Reading a nanobody interface on an arginine-rich helical surface

The surface covered here belongs to a ribosome-associated protein of the HPF/RaiA family from Limnohabitans sp. It is mostly helical and strongly positive, with several arginines close together, but a smaller acidic patch lies beside them. A binder therefore meets two kinds of chemistry within a short distance. Its partner is a nanobody, a single antibody domain that makes contact mainly through three loops, CDR1, CDR2 and CDR3.

Target sequence: MSNHKPISLQVIFRDLDVSQALEAKVREKIDKLGQFYPNIESCRVVIEQLHKHQQRGKHFRVLIDLKVPGHELIAEREPDQNPAYTDVYVALRDAFRAMRRQLEDLVHRQQGHTKHHILV

Starting nanobody sequence: QVQLVESGGGLVQSGDSLRLSCTASGRTFGISIMGWYRQAPGKRRELVADISIYGMTDYADSVKGRFTISRDNTKDTVYLQMNSLKPEDTAVYYCNAFDDRKGRDYWGKGTQVTVSS

Predicted starting complex, target first:
């Protein structure tokens, strides 16, 4: 897969310090999606730290806004969905897993094909 | 409710291979991603590899080129071929299944993989 057309990516940090490690992880994940679907136009990721006074540590919300031709896909993970979102990397993983599913479903509908077989 | 049953773990020598398998049963129709995580003593559970129903794979950098994940959708089964095993691969390996609509993970009980030097 050629990477000569990098996907436009914006990572927004709300209520936490900018993290080069998180930015790199987001870039890694969006590049993986781009290998599957090369026509991604842009991606915006919002990573937000939330405070909950009755729980250990900090909680994180992640939103992914992915623009592809003719469509805008939104995937979001919030602390109410999974108590493990005290780890920002878990929230990021799950948001991207949800986006991966939406993108795969879109590709399947556009191709009009049956699902691919995975042989053992 | 989804049940995951793992097999294939064990004690091996550095450089050896193992093949893990995991079968999902129960209400599996919402499962879109299956895969493997591992946890060594004193460390976080980390992704090893996963694979979607459409065959898209993701691997940890530490296992790329050595491990291969595959999936049989007709049997709701995922396989992990682990080649060129190293002592740092020693961990409990957990099968994972993800229902992306609910944001819910299902986990197996884990299978021990021990690689001696």
């Amino acid at each position: 897969m050629s990477n000569h057309k990098p996907i436009s990516l914006q990572v927004i940090f709300r209520d936490l310090d900018v993290s080069q490690a998180l930015e790199a992880k987001v870039r890694e994940k969006i590049d993986k999606l781009g290998q599957f679907y090369p026509n991604i136009e842009s991606c915006r990721v919002v990573i937000e730290q939330l405070h909950k006074h009755q729980q250990r540590g900090k909680h994180f919300r992640v939103l992914i806004d992915l623009k592809v031709p003719g469509h805008e896909l939104i995937a979001e993970r919030e602390p109410d969905q999974n108590p493990a979102y005290t780890d920002v990397y878990v929230a990021l993983r799950d948001a991207f897993r949800a986006m991966r599913r939406q993108l795969e479903d879109l590709v399947h509908r556009q191709q009009g094909h049956t699902k691919h077989h995975i042989l053992v | 409710q989804v049940q995951l049953v793992e097999s294939g773990g064990g004690l091996v020598q550095s450089g050896d291979s193992l093949r893990l398998s995991c079968t999902a049963s129960g209400r599996t129709f919402g499962i879109s991603i299956m895969g493997w995580y591992r946890q060594a003593p004193g460390k976080r559970r980390e992704l090893v590899a996963d694979i979607s129903i459409y065959g898209m794979t993701d691997y940890a950098d530490s296992v790329k080129g050595r491990f291969t994940i595959s999936r049989d959708n007709t049997k709701d089964t995922v396989y992990l071929q682990m080649n060129s095993l190293k002592p740092e691969d020693t961990a409990v390996y957990y099968c994972n299944a993800f229902d992306d609509r609910k944001g819910r993970d299902y986990w197996g009980k884990g299978t021990q993989v021990t690689v001696s030097s």

Residues are numbered sequentially along each chain. On the target, the positive group includes Arg93, Arg97, Arg100 and Arg101, with Lys32 nearby; Glu104 and Asp105 form the acidic patch, next to His108. In the starting nanobody, Asp50 pairs with target Arg100, Asp58 with target Lys32, and Asp105 with target Arg93 and Arg97.

All structures and binding outcomes below are computed estimates, and none has been measured. Each variant is compared with the parent sequence, the best design so far. A variant that scores above the parent replaces it; otherwise the parent stands. Try to guess each outcome from the contacts before reading on.

The first variant combines G30N in CDR1 with F98L in CDR3. Gly30 makes only slight contact with target Arg101, while Phe98 packs against target Asp94 and Arg97. The variant scores below the parent sequence. Its pose is too uncertain for the new contacts to be read. One possible reason is that leucine lacks the aromatic ring that phenylalanine sets against Arg97, though G30N came along and may share the blame.

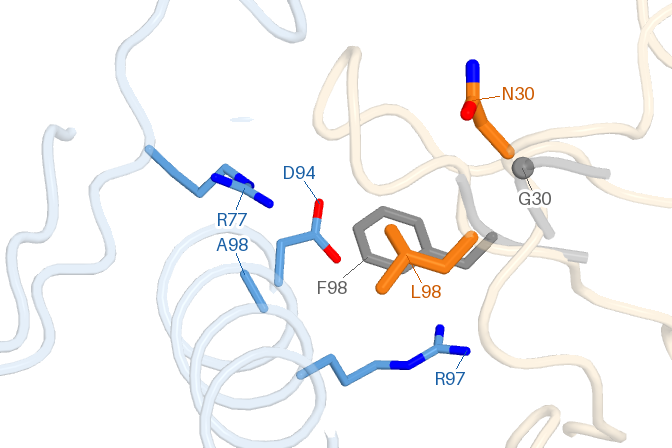
Close-up of F98L and G30N, with the old side chains gray, the new ones orange and target residues, including Asp94 and Arg97, blue. Here and below, any dashes link polar atoms that lie close in one sampled model; the text counts only contacts that most of the models share.

The next variant makes three swaps in CDR2: Y54S, M56F and T57A. Tyr54 packs on target Glu104 and His108 and hydrogen-bonds to Asp105. Met56 packs on target Leu33, Phe36, Arg100 and Glu104, and its backbone hydrogen-bonds to Arg100. Thr57 only grazes Lys32 and Arg100. This is a poorer predicted binder than the parent. The model gives no dependable placement for the new residues, but serine is much smaller than tyrosine and probably cannot cover the same ground.

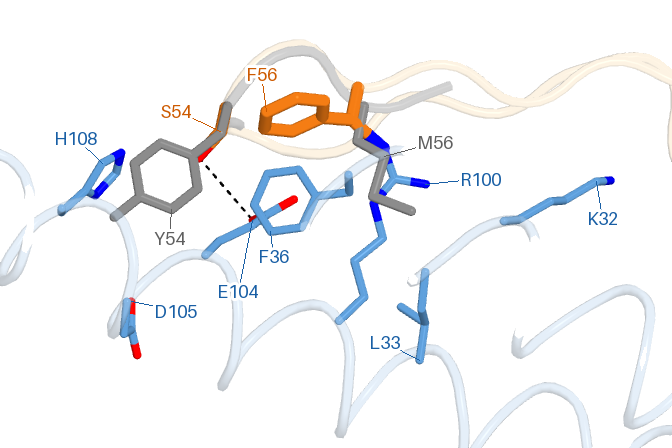
Close-up of M56F and Y54S beside target residues including Phe36, Arg100, Glu104, Asp105 and His108.

Three CDR3 swaps come next: F98G, R101K and G103Q. Phe98 still packs on target Asp94 and Arg97, Arg101 of the nanobody has no lasting partner, and Gly103 lies lightly against target Arg77 and Asn82. Predicted affinity increases, and all three swaps enter the parent sequence. Gly98 keeps only a faint contact with Arg97, and Lys101 is as unattached as the arginine was. Gln103, however, packs on target Arg77, Gln81 and Asn82, with side-chain hydrogen bonds to Gln81 and Tyr85 and a backbone one to Asn82. Elsewhere, Tyr54 gains packing on Asp105, while Asp100 loses its packing on target Arg101. The gain probably owes something to glutamine's long polar side chain, which glycine lacks.

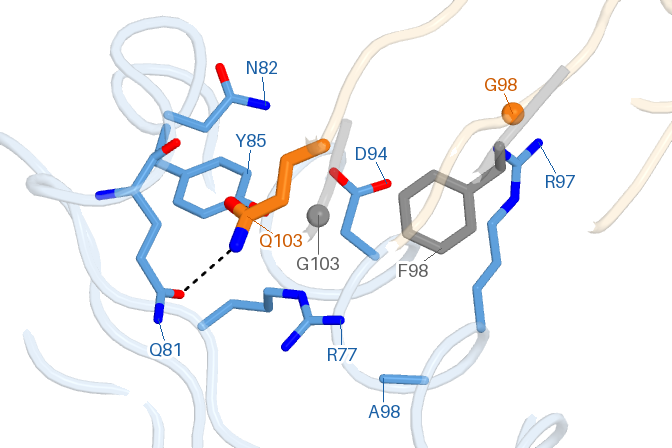
Close-up of G103Q and F98G beside target residues including Arg77, Gln81, Asn82, Tyr85 and Arg97.

Now Y54S returns, joined by Q103G, which undoes one of the swaps just adopted. Tyr54 packs on target Glu104, Asp105 and His108 and hydrogen-bonds to Asp105; Gln103 has the contacts just described. The pair is predicted to be strongly deleterious. No reliable pose emerges, but both swaps remove sizeable polar side chains that had partners, which plausibly explains the loss. The variant cannot say which matters more.

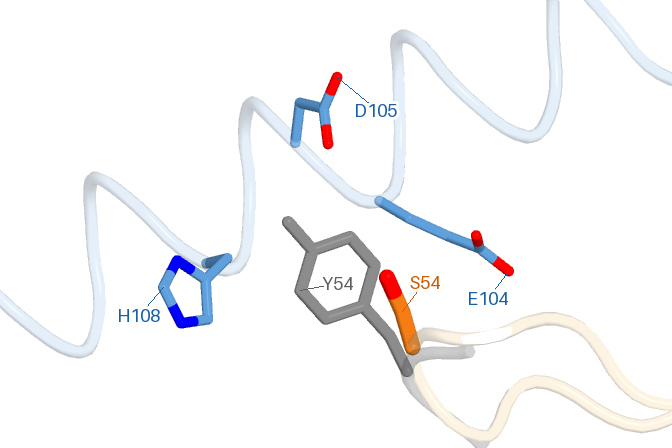
Close-up of Y54S, laid onto the earlier design's pose, beside target Glu104, Asp105 and His108.

I33L in CDR1 is paired with N96G in CDR3. Ile33 packs on target Arg97, and Asn96 hydrogen-bonds to the same arginine. The variant scores far below the parent sequence, again without a trustworthy pose. Glycine has no side chain with which to replace asparagine's hydrogen bond, so N96G is a likely contributor. Leucine is close to isoleucine in size and character, but its share remains untested.

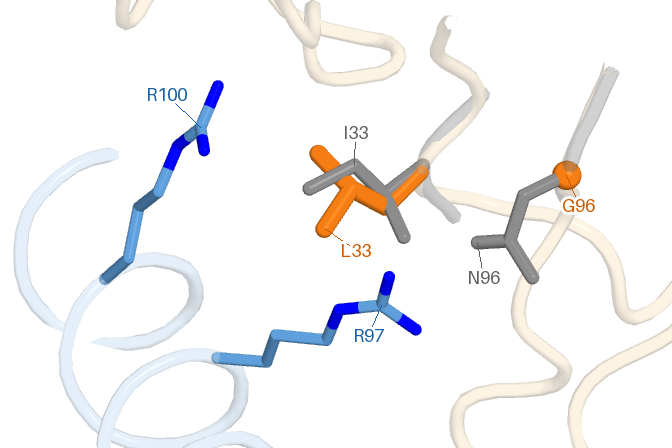
Close-up of I33L and N96G, laid onto the earlier design's pose, beside target Arg97 and Arg100.

Two neighbors in CDR1 change together in S32F+I33F. Ser32 packs on target Arg101, and Ile33 packs on target Arg97. This is a far better predicted binder, and both phenylalanines are carried forward. Phe32 now packs on Arg101 and Glu104, and Phe33 on Arg97, Arg100 and Arg101. Tyr59 gains a backbone hydrogen bond to target Lys32 and Asp100 regains packing on Arg101, while Met56 gives up its packing on Leu33 and Arg100. The likely reason is that large aromatic rings offer more surface to the arginines and can interact favorably with their positive charge.

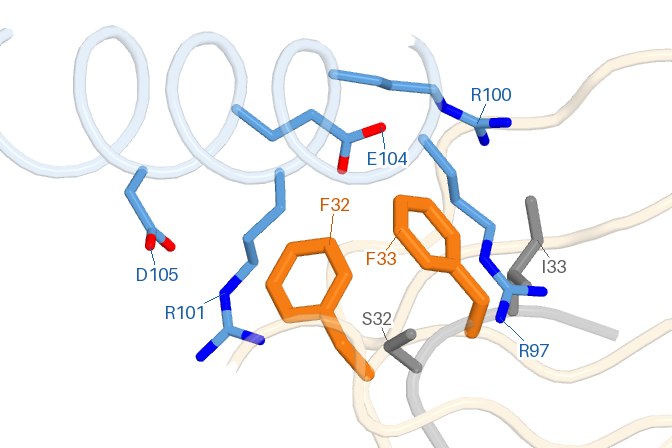
Close-up of I33F and S32F beside target Arg97, Arg100, Arg101, Glu104 and Asp105.

The following variant holds F32Y, D50I and T57W. Phe32 packs on target Arg101 and Glu104, Asp50 forms a salt bridge with target Arg100, and Thr57 has only weak contact with Phe36 and Arg100. Predicted affinity decreases sharply. Tyr32 keeps the packing and even adds a hydrogen bond to Glu104, and Trp57 still does little more than graze Arg100. Ile50, though, is left with a marginal contact to Arg97. New contacts made by Asp58, Asp100 and Gln103 do not rescue the score. Losing a negative charge among arginines is the most readable cause, though not an isolated one.

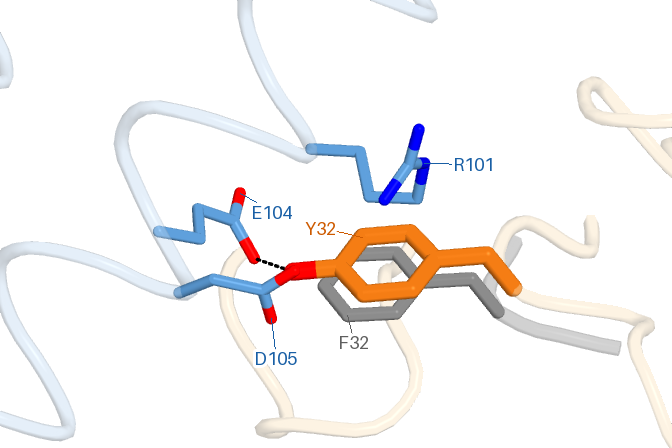
Close-up of F32Y beside target Arg101, Glu104 and Asp105.

Next come F32S in CDR1 and K101R in CDR3. Phe32 is as before; the nanobody's Lys101 packs on target Arg101 despite their like charges. The variant scores far below the parent. Ser32 touches only target Arg101, and the nanobody's new Arg101 loses its packing while the like charge remains. Phe33 also loses Arg100 and Arg101, and Tyr54 loses its packing on Asp105. New salt bridges from Asp50 to Arg97 and from Asp58 to Lys29 do not make up for this. Serine is probably too small to replace the ring's contact surface.

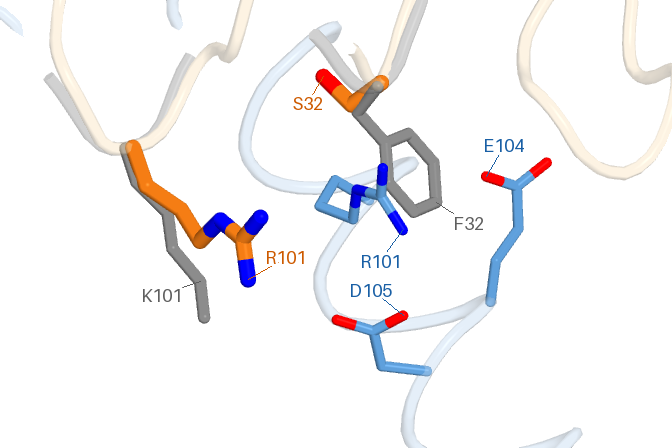
Close-up of F32S and K101R beside target Arg101, Glu104 and Asp105.

F33I+Y54S takes one residue from each of two loops. Phe33 packs on target Arg97, Arg100 and Arg101, and Tyr54 serves the acidic patch and His108. The combination is predicted to be strongly deleterious, and its new contacts cannot be read with confidence. Both swaps trade a large aromatic residue for a smaller side chain, so lost contact surface is a reasonable guess.

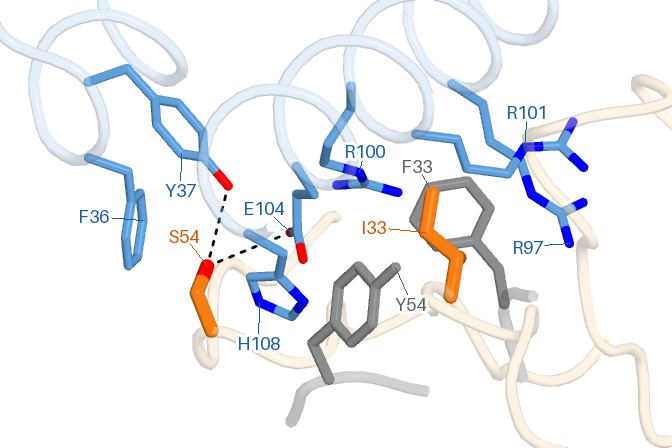
Close-up of F33I and Y54S beside target residues including Arg97, Arg100, Arg101, Glu104 and His108.

F33I appears again, this time with D50F. Phe33 spans the three arginines, while Asp50 holds its salt bridge with target Arg100. The result is a much poorer predicted binder, with no settled pose. Phenylalanine at 50 is aromatic but carries no charge, so it cannot replace the salt bridge; that fits the result, with F33I as a second suspect.

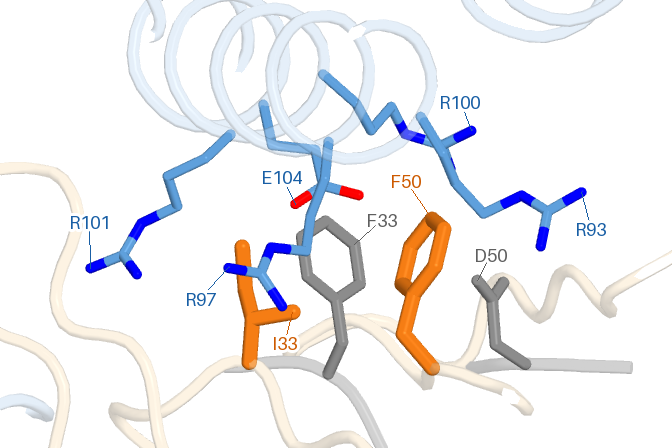
Close-up of F33I and D50F beside target Arg93, Arg97, Arg100, Arg101 and Glu104.

F32A is now tried with K101R. Phe32 packs on target Arg101 and Glu104, and Lys101 of the nanobody packs on target Arg101. Predicted affinity falls far below that of the parent sequence. The pose is unclear, but alanine keeps very little of phenylalanine's surface, which may account for much of the drop. K101R has now accompanied two changes at position 32, so neither can be judged alone.

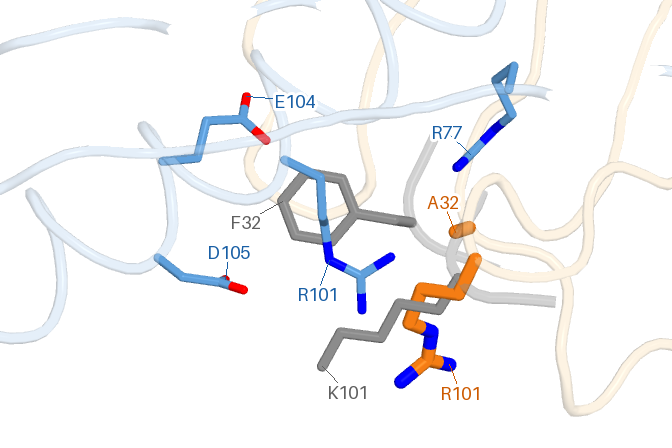
Close-up of K101R and F32A beside target Arg77, Arg101, Glu104 and Asp105.

In CDR2, D50N joins S52R. Asp50 is salt-bridged to target Arg100, and Ser52 hydrogen-bonds to target Glu104. The variant scores far below the parent, and no firm contacts can be assigned. Asparagine nearly matches aspartate in size but has no negative charge, and arginine adds a positive one to an already positive neighborhood. Charge is thus the likely theme.

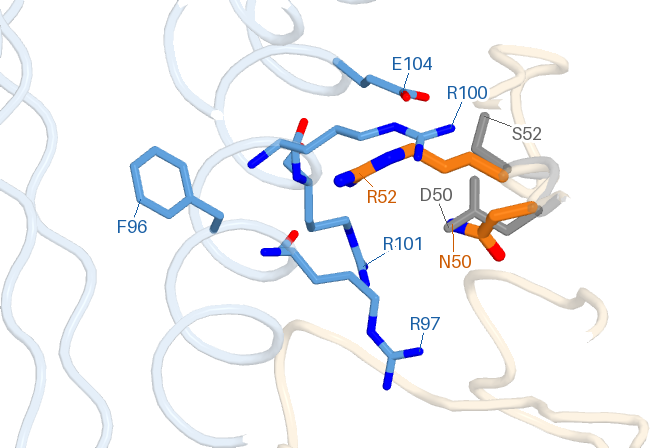
Close-up of S52R and D50N, laid onto the earlier design's pose, beside target residues including Arg97, Arg100, Arg101 and Glu104.

F29S in CDR1 is combined with M56H in CDR2. Phe29 has no lasting contact with the target. Met56 packs on target Phe36 and Glu104, and its backbone hydrogen-bonds to Arg100. The variant is a better predicted binder, so Ser29 and His56 join the parent sequence. Ser29 is as detached as Phe29 was, and His56 repeats the contacts of Met56. What changes lies elsewhere: Asn96 gains a hydrogen bond to target Arg93 and Asp99 a salt bridge with Arg101, while Tyr37 loses packing on Arg93. The contacts at the swapped positions do not explain the gain, nor show which swap matters.

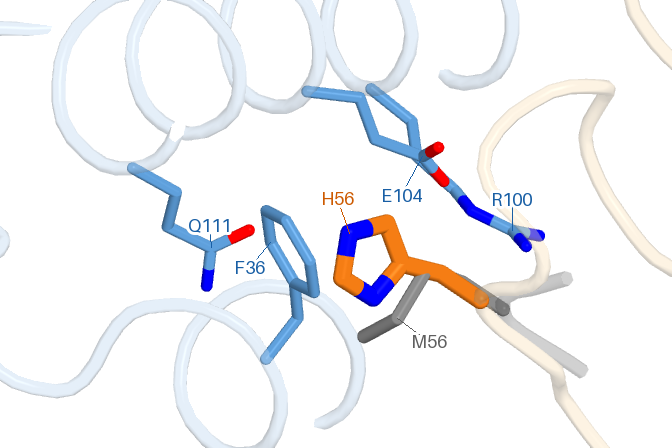
Close-up of M56H beside target Phe36, Arg100, Glu104 and Gln111.

Y54T and H56Y follow. Tyr54 packs on target Glu104, Asp105 and His108 and hydrogen-bonds to Asp105; His56 has the contacts just given. The variant scores below the parent. Thr54 keeps packing on His108 and hydrogen-bonds to Glu104, but loses Asp105. Tyr56 holds every contact His56 had. Farther away, Phe33 loses its packing on Arg101, and the new bonds of Asn96 to Arg93 and Asp99 to Arg101 disappear. Threonine's smaller size offers a modest explanation.

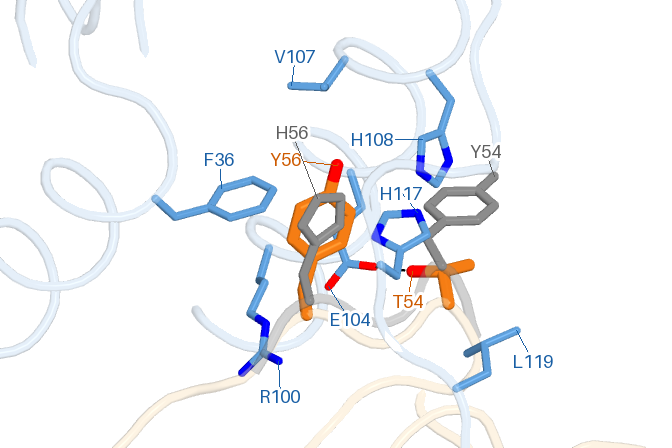
Close-up of H56Y and Y54T beside target residues including Phe36, Arg100, Glu104 and His108.

The next pair is S52D+Y59I. Ser52 hydrogen-bonds to target Glu104, and the backbone of Tyr59 hydrogen-bonds to target Lys32. Predicted affinity decreases greatly. Asp52 gains a salt bridge with Arg100 but now sits near Glu104 with the same charge, and Ile59 barely reaches Lys32. Tyr54 also loses both its packing on Asp105 and its hydrogen bond there. Repulsion between Asp52 and Glu104 may offset the new salt bridge.

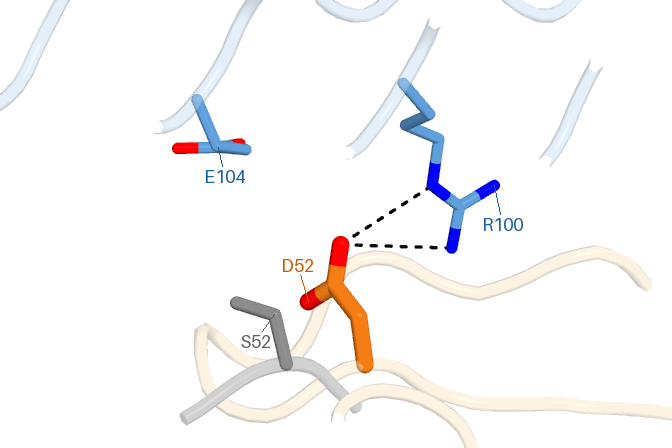
Close-up of S52D beside target Arg100 and Glu104.

F32L+Y54P changes two aromatic residues at once. Phe32 packs on target Arg101 and Glu104, while Tyr54 covers Glu104, Asp105 and His108. The variant is predicted to be far worse than its parent, and its pose is not dependable. Neither leucine nor proline has an aromatic ring, and proline also lacks tyrosine's hydroxyl, so both swaps could contribute.

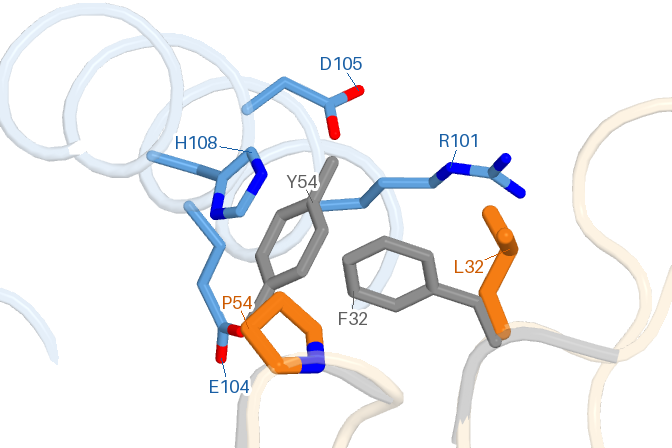
Close-up of Y54P and F32L, laid onto the earlier design's pose, beside target Arg101, Glu104, Asp105 and His108.

S52D returns with Y54F and D99E. Ser52 and Tyr54 have their usual partners on the acidic patch, and Asp99 forms a salt bridge with target Arg101. Together the swaps score far below the parent sequence, and the model does not settle on a pose. Y54F keeps the ring but removes the hydroxyl, and S52D puts a negative charge near Glu104; either could hurt. D99E preserves charge, so it is a less obvious culprit.

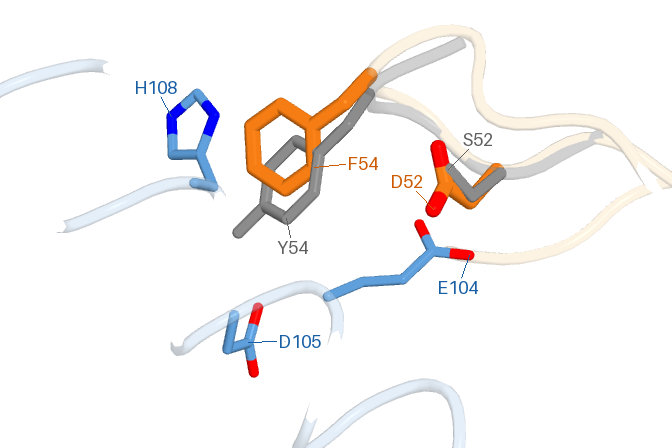
Close-up of Y54F and S52D, laid onto the earlier design's pose, beside target Glu104, Asp105 and His108.

D50E and D100E each lengthen an acidic side chain. Asp50 is salt-bridged to target Arg100; Asp100 packs on Arg97 and Ala98, and its backbone hydrogen-bonds to Arg77. The double swap is predicted to be neutral, so the parent stands. Glu50 moves its salt bridge to Arg97 and packs there too. Glu100 keeps its old contacts and adds salt bridges with Arg97 and Arg101, while His56 loses its backbone hydrogen bond to Arg100. Both swaps keep the negative charge, which probably explains why so little changes overall.

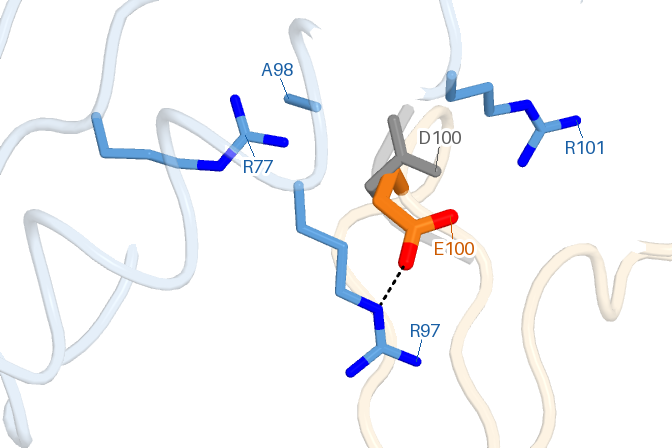
Close-up of D100E beside target Arg77, Arg97, Ala98 and Arg101.

F32S comes back, now with D58N. Phe32 packs on target Arg101 and Glu104, and Asp58 forms a salt bridge with target Lys32. This variant is a far poorer predicted binder. The whole pose shifts: Ser32 hardly meets Arg101, Asn58 packs on Arg97 instead of pairing with Lys32, and Phe33 loses Arg97 and Arg100. Asp50 exchanges Arg100 for Arg97, and Tyr37 finds hydrogen bonds to Asn82 and Asp94. Losing both an aromatic ring and a negative charge is a plausible cause, but the two effects cannot be separated.

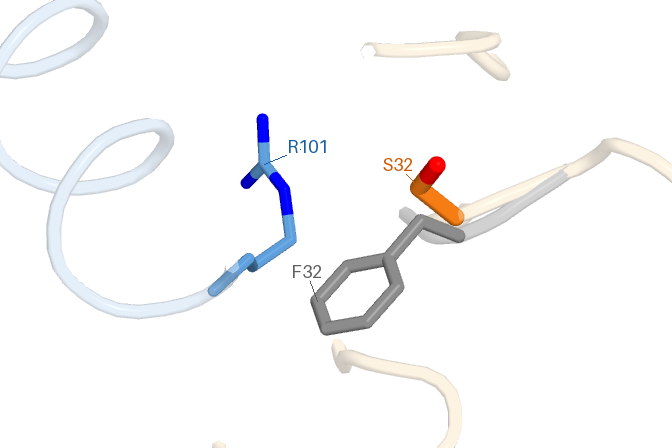
Close-up of F32S, with the old binder laid onto the new pose, beside target Arg101.

The best design is therefore the parent that emerged from F29S+M56H. Relative to the start it carries F29S, S32F, I33F, M56H, F98G, R101K and G103Q, and it is predicted to bind far better.

Final nanobody sequence: QVQLVESGGGLVQSGDSLRLSCTASGRTSGIFFMGWYRQAPGKRRELVADISIYGHTDYADSVKGRFTISRDNTKDTVYLQMNSLKPEDTAVYYCNAGDDKKQRDYWGKGTQVTVSS

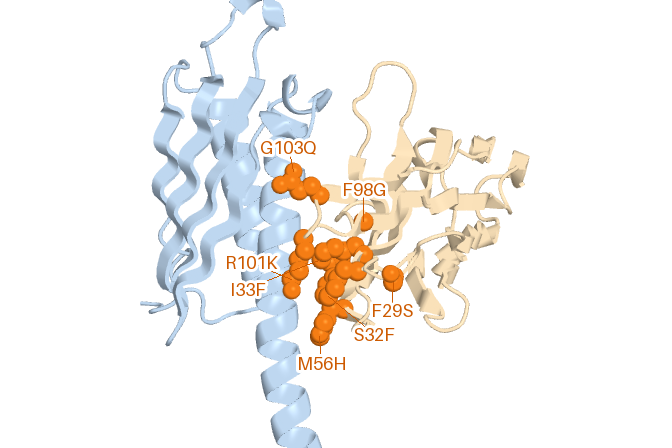
The whole final complex, with the target pale blue, the binder pale orange and the side chains that differ from the start shown as orange spheres.

What does this target want from a binder? On its arginine-rich helix, the predictions favor large aromatic residues at 32 and 33. Phenylalanine at both came with a large gain, and variants replacing Phe32 with serine, alanine or leucine, or Phe33 with isoleucine, all fell far behind. Each had a companion swap, so the size of each effect is uncertain. Tyrosine at 32 kept its contacts and remains an open question, since it was tried only alongside D50I and T57W.

Position 50 appears to need a negative charge. Isoleucine, phenylalanine and asparagine all appeared in much poorer variants, whereas glutamate was tolerated alongside D100E. Asp58, facing Lys32, may follow the same rule, but its one test was shared with F32S.

On the acidic patch, the predictions favor tyrosine at 54, which combines a ring with a hydroxyl. Serine, threonine, proline and phenylalanine all appeared in losing variants, never alone. Ser52 is best left small and uncharged, since variants with aspartate or arginine there scored far lower.

In CDR3, Gln103 and Asn96 supply useful polar contacts, and losing either coincided with a large predicted drop. A large residue at 98 seems unnecessary, because glycine there was part of an improved variant. Histidine at 56 also came with a gain, while phenylalanine and tyrosine there appeared in weaker variants, for reasons the contacts leave open.

Above all, the predictions advise against removing negative charge where the binder faces arginine or lysine, adding it beside Glu104, or trimming the aromatic residues that cover the helix.